Client: How can a small helical binder grip a site that mixes exposed hydrophobic side chains with both kinds of charge? My target is the S-4TM family putative pore-forming effector from Holdemanella biformis.

Target: MKATEILKRQNEDKFLKIQYASCFYFNLAEKYDNWLCVMLLLTPFCIFMPESWNPCFMKIFPILLNAFSFILDKLKSIHVKDAALLRNYYDARVLDINPNSFSESDELKVLDKTETIFSKHEDQGLVQIRNTGYDKPRGVRDWYDIPKSLDGTKAQFECQKSNENWDKKLNKSRLLKLHV

Starting minibinder: SDDDDSDEGRRRRAARYNAYLAEIAQLPPGSDATMRLAERAVADPALEIQELGVQLYSLALRARRPAGYYPQQ

In silico complex, binder last:
Amino acid sequence: MKATEILKRQNEDKFLKIQYASCFYFNLAEKYDNWLCVMLLLTPFCIFMPESWNPCFMKIFPILLNAFSFILDKLKSIHVKDAALLRNYYDARVLDINPNSFSESDELKVLDKTETIFSKHEDQGLVQIRNTGYDKPRGVRDWYDIPKSLDGTKAQFECQKSNENWDKKLNKSRLLKLHV
Amino acid sequence: SDDDDSDEGRRRRAARYNAYLAEIAQLPPGSDATMRLAERAVADPALEIQELGVQLYSLALRARRPAGYYPQQ
């Protein structure tokens, strides 16, 4: 597979919409994760509140907090799985790496979720498929930036290394959030 | 050598390929060890081993993604 084919295929409308939908689900999962962090920070405050406040509230609040956190964590996990499916499909088809490894059910799910997200958020979606990662607001066009001279497995591997590098940056950011 | 088109060269490449498959079978999916093995396979001069390496790298990333969130923005 040539680098020029990857660079062209990644910018087809079908794949731009899939990538937008994947980013949408990842960002939604991050919002739930941020709320979980907020809930964690509130727990010590409620434990140390004066007894003159509602003491029944102090006993019930941690139970409600745990129940809500469980629900948020489940929703986060669902959205992460959906985002991962969309991104894995995008990479398989754009990079031509095991492109037929997806079941018919998974392909239908990718197309359905992509259309659902794009139709509900069309204004944002149109900006995202127009813009690159260097624009404001950032978009999904030109997702991979590899030399056009690369060919075959080297072009595929450079794109895959970019994915791993993004993973490392995100994990570092998540660890900093936890230390706050 | 290992790159030639002789029957012996082909047998050596096939042996290397099968050694990679055996090593893959012993590694946890998505592990750092799997990633390093894939990088070694991509660096191999044989195209079939490079393709195996790319496929292995892709499968390892798929295994890691549900555990982590990796947006571009």

Consultant: It has to cover greasy patches such as the target's I97 and F157 while finding partners for polar groups such as R87, D91 and E164. All structures and outcomes here are computed, with no binding measured. Each design mutates the baseline, the best binder so far.

Client: Tell me what Y57L, R65M and Q73V do to affinity.

Consultant: They lower predicted affinity sharply, leaving no reliable binding mode. On the binder's third helix, leucine cannot supply Y57's hydrogen bond to target E164, nor methionine R65's salt bridge to target D91. Tail residue Q73 only grazes the target.

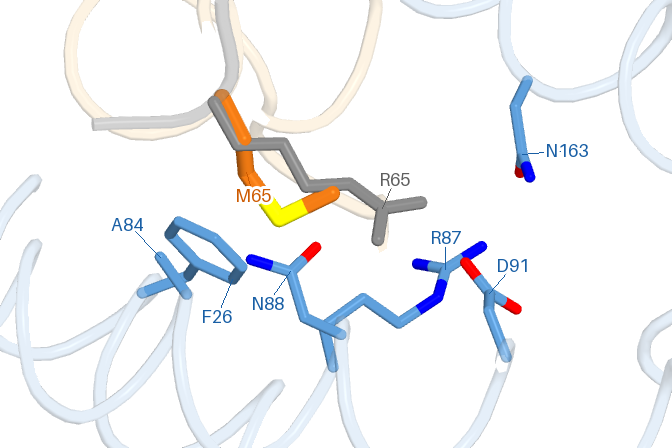
R65M near target R87, N88 and D91, with the old side chain gray, the new one orange and target residues blue. These views use one predicted model apiece and draw its polar contacts as dashes; only those that persist from model to model count as bonds in the text.

Client: Does binding get worse or better with Q55L and P66K?

Consultant: Much worse, most likely, with no dependable placement. In the baseline, these third-helix residues only brush the target, Q55 at I97 and N98, P66 at V80 and A84. Such light contacts don't explain the loss.

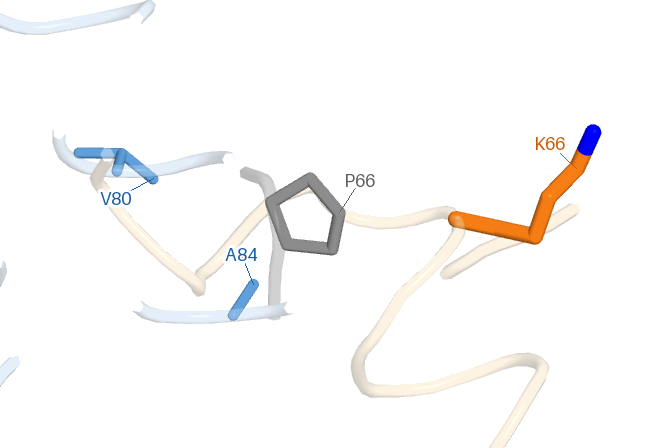
P66K beside target V80 and A84.

Client: Do Y69D and Y70E compromise binding relative to the baseline?

Consultant: No, they're a predicted improvement and carry forward. Y69 gives up its hold on target F26, E30 and L170, and neither new tail acid finds a lasting partner. But the binder resettles and its R65 gains a salt bridge to target D167, which may explain the benefit.

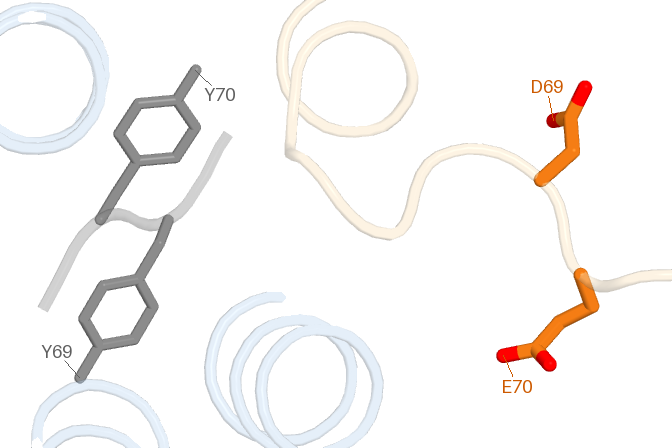
Y69D and Y70E in the binder's tail.

Client: What do L47A and L61K do to affinity?

Consultant: They lower it greatly in the model, which cannot place the binder reliably. L47 only skims target T153, but L61 lies against target Q160 and E164. Putting a charge into that mid-helix contact may be costly.

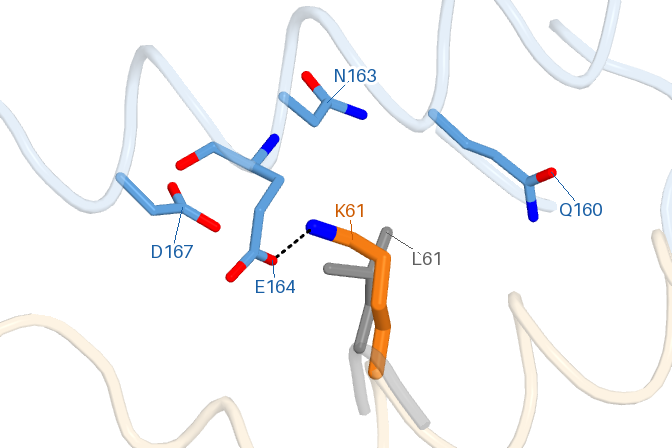
L61K near target Q160, N163 and E164.

Client: Is binding worse or better with M35F and R65Q?

Consultant: Far worse, by prediction. On the second helix, F35 keeps methionine's contact with target E164. The shorter, neutral Q65 loses the salt bridges to target D91 and D167 and the hydrogen bond to N88, making it the likelier cause.

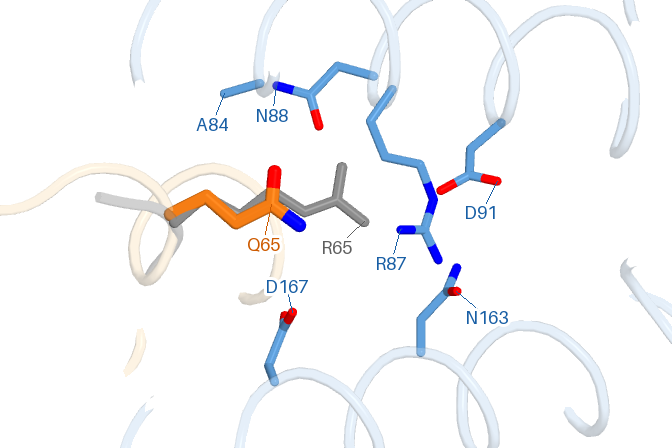
R65Q near target N88, D91 and D167.

Client: Do L59H and R65K compromise binding?

Consultant: Yes, severely in the prediction, and no credible complex emerges. Lysine keeps the charge but lacks arginine's broad, flat hydrogen-bonding head, so charge alone may not suffice. L59 only grazes target N98, though histidine there could contribute.

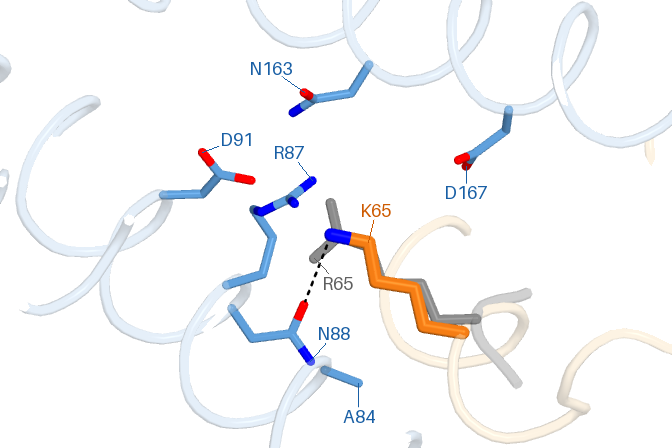
R65K near target N88, D91 and D167.

Client: Tell me what Q50F, R64F and R65Q do to affinity.

Consultant: Predicted affinity plunges, with no trustworthy binding mode. Phenylalanine cannot make Q50's hydrogen bond to target T153, and glutamine again removes R65's charge pairing. R64 has no regular partner to lose.

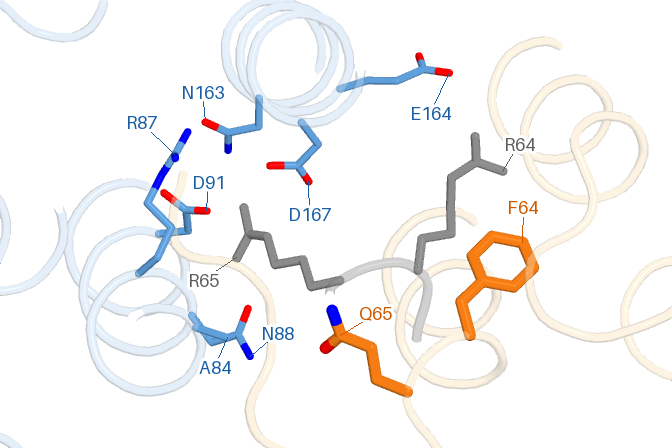
R65Q and R64F near target D91, E164 and D167.

Client: Does binding get worse or better with S58N, P66A and D69Y?

Consultant: Better, most likely, so this becomes the baseline. N58 rests on target I97, which serine only brushes, while A66 gives up proline's contact with target V80. The restored Y69 covers target F26, V80 and D167, and its backbone hydrogen-bonds to N171. Binder R64 also pairs with target E164. No single mutation can take the credit.

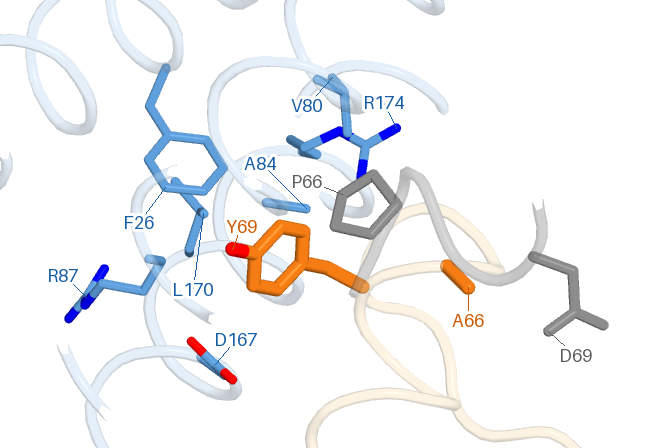
D69Y and P66A near target F26, V80 and D167.

Client: Do V54T and R65Y compromise binding?

Consultant: Yes, heavily, the model says. Y65 trades salt bridges for hydrogen bonds to target D91 and N163 and lies against A84 and R87. T54 loosens valine's fit with target I97, T153 and Q156, and the displaced binder loses Q50's bond to T153. A hydroxyl may suit that partly greasy patch poorly.

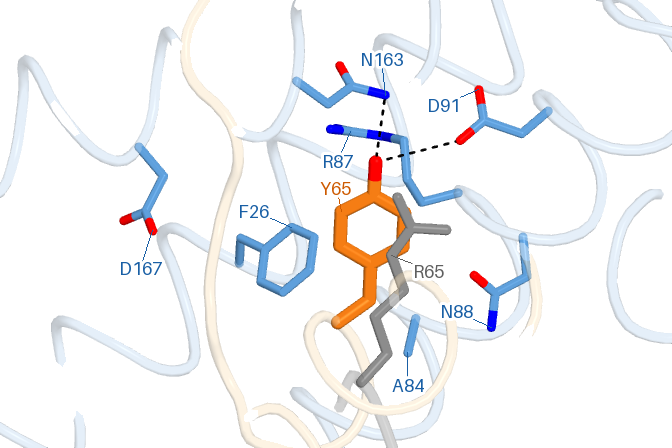
R65Y near target A84, R87, D91 and N163.

Client: What do E51I, V54A and R62F do to affinity?

Consultant: They lower it steeply in the prediction. I51, like glutamate, only skims target T153. F62 trades the target's S101 and F102 for D91, A92 and I97. The smaller A54 keeps only T153, and binder Q50 disengages, so that end of the helix may be underpacked.

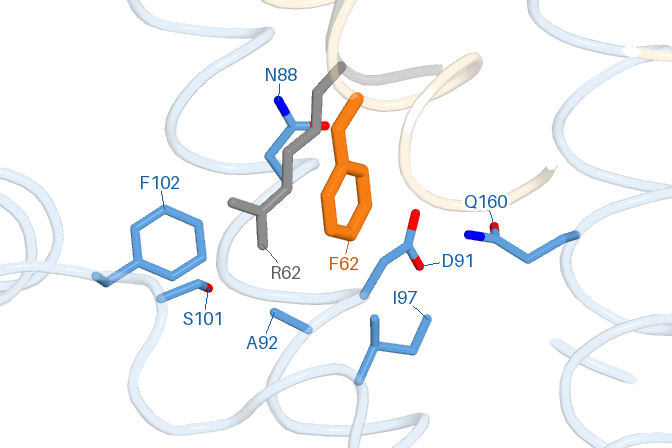
R62F near target N88, D91, A92 and I97.

Client: Is binding worse or better with E39K, E51F and R65Y?

Consultant: Much worse, most likely, with no convincing placement. E39 lies against target F157, and reversing its charge may repel nearby target K161. E51 makes little contact, and Y65 forfeits the salt bridges, so the cause stays unresolved.

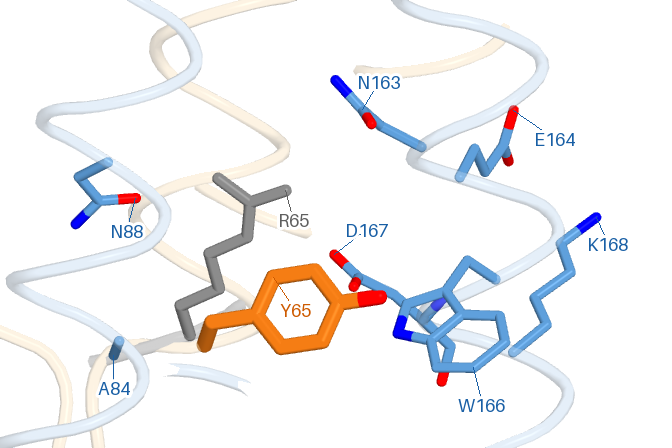
R65Y near target A84, N88, N163 and D167.

Client: Do R65N and E70S compromise binding?

Consultant: Yes, the predicted loss is large. N65 keeps a hydrogen bond to target N88 and touches A84, but seems too short to bond with D91. S70 meets target F26, while the binder shifts and loses contacts with target T153 and K154.

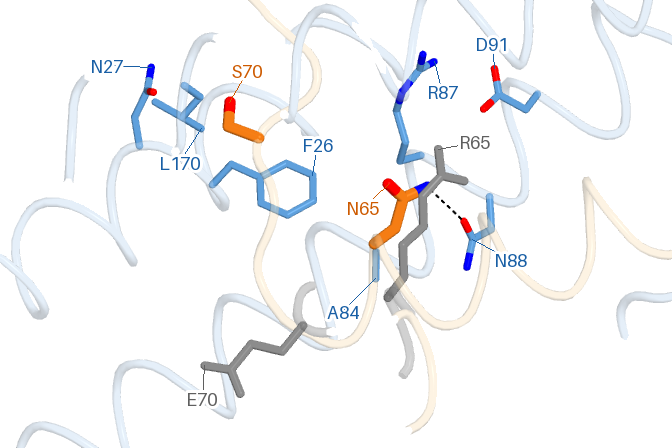
R65N and E70S near target F26, A84 and N88.

Client: Tell me what D5P and R65Y do to affinity.

Consultant: They raise predicted affinity, and both carry forward. Position 5, in the opening loop, stays clear of the target. Y65 lies against target A84 and R87 and hydrogen-bonds to D91 and N163, without arginine's like charge beside R87. The binder shifts, pairing its E39 with target K161. The earlier Y65 losses may therefore stem from accompanying mutations, though D5P could matter here.

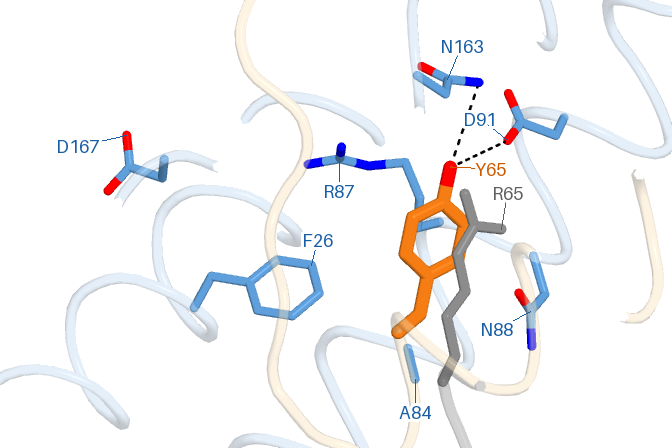
R65Y near target A84, R87, D91 and N163.

Client: Does binding get worse or better with V54A, R62D and Y69E?

Consultant: Far worse, most likely, and the model finds no firm placement. Alanine shrinks the side chain facing target I97, aspartate may be repelled by target D91 near R62's partner N88, and glutamate removes the ring resting on target W166.

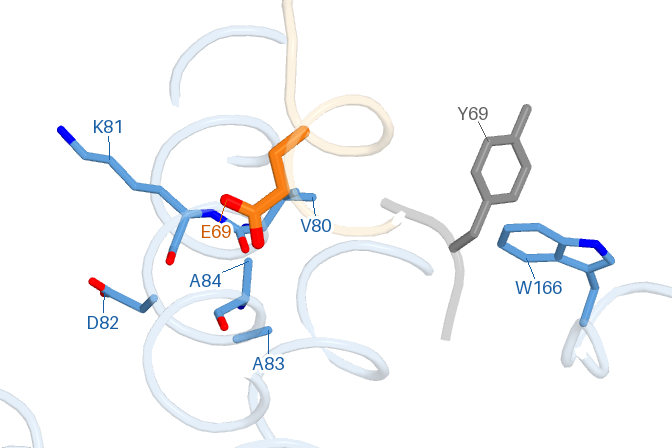
Y69E near target V80, A84 and W166.

Client: Do A67I and P71L compromise binding?

Consultant: Yes, predicted binding weakens. I67 loses alanine's faint touch on target V80, and L71 leaves proline's spot against target R87 and N163. The binder moves and its Y65 loses both hydrogen bonds, so the rigid proline may help position it.

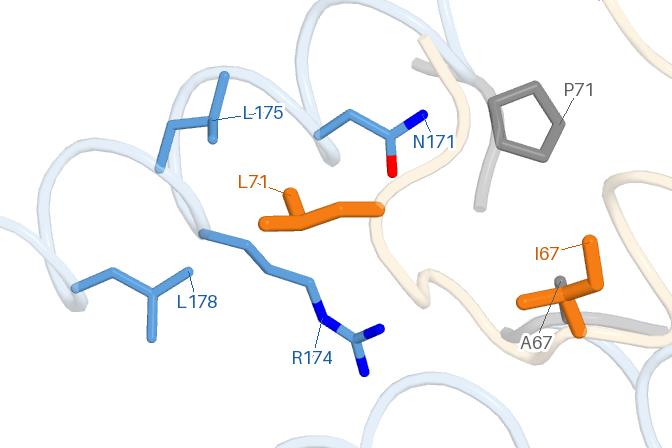
P71L and A67I near target N171, R174 and L175.

Client: What do L61Q, Y65L and A66W do to affinity?

Consultant: They lower it drastically in the model, leaving no reliable complex. Glutamine makes L61's contact with target Q160 and N163 polar, leucine cannot make Y65's hydrogen bonds, and tryptophan may crowd target V80 and A84.

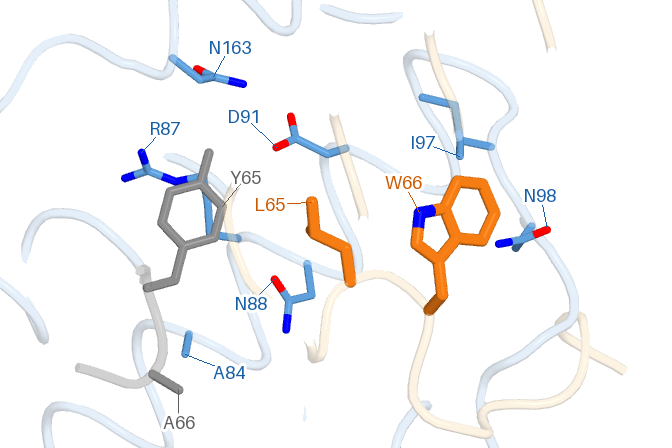
Y65L and A66W near target A84, R87 and D91.

Client: Is binding worse or better with R62W and E70N?

Consultant: Much worse, by prediction. W62 keeps target N88 and adds A84, and N70 stays on target F26. However, binder V42, Y57 and L61 lose their contacts with target K154, K161 and N163, respectively, perhaps because the bulky ring disturbs the fit.

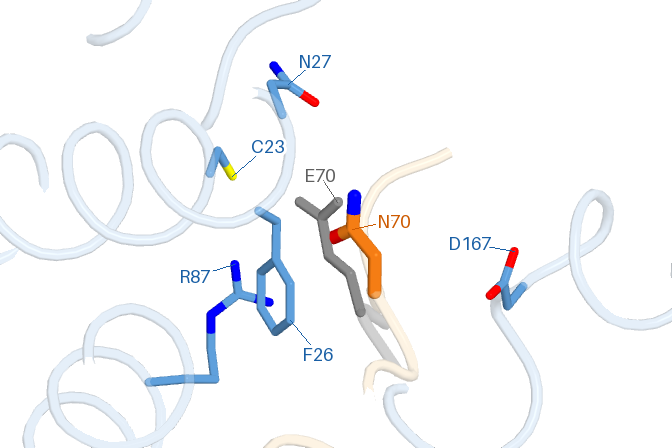
E70N near target C23, F26 and N27.

Client: Which design is best overall, and what does this target want?

Consultant: The one carrying D5P, S58N, R65Y, P66A and Y70E, with tyrosine restored at 69. It is predicted to bind far better than the start, with a confidently modelled interface.

Final minibinder: SDDDPSDEGRRRRAARYNAYLAEIAQLPPGSDATMRLAERAVADPALEIQELGVQLYNLALRARYAAGYEPQQ

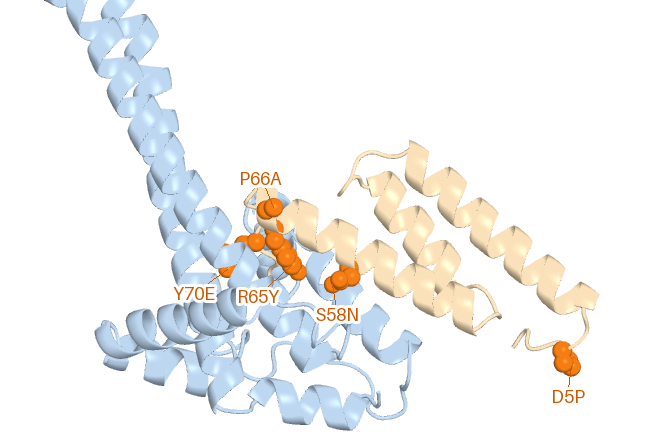
The final complex, with the target pale blue, the binder pale orange and side chains differing from the start as orange spheres.

Consultant: The predictions favor a third helix that alternates hydrophobic contact with hydrogen bonding: Q50 bonding to target T153, V54 and N58 against I97, Y57 spanning F157 to E164, and L61 against Q160 and N163. Binder position 65 appears to need a long side chain with a flat group that bonds to target D91, either tyrosine or arginine. On the second helix, E39 and R36 complement target K161 and E164. In the tail, Y69 meets target W166 and P71 meets R87.

The predictions disfavor designs with smaller or polar residues at binder position 54, polar or charged ones at 61, aromatic or acidic replacements for R62, and shorter or aliphatic side chains at 65. Since mutations always come in groups, each of these preferences is an inference.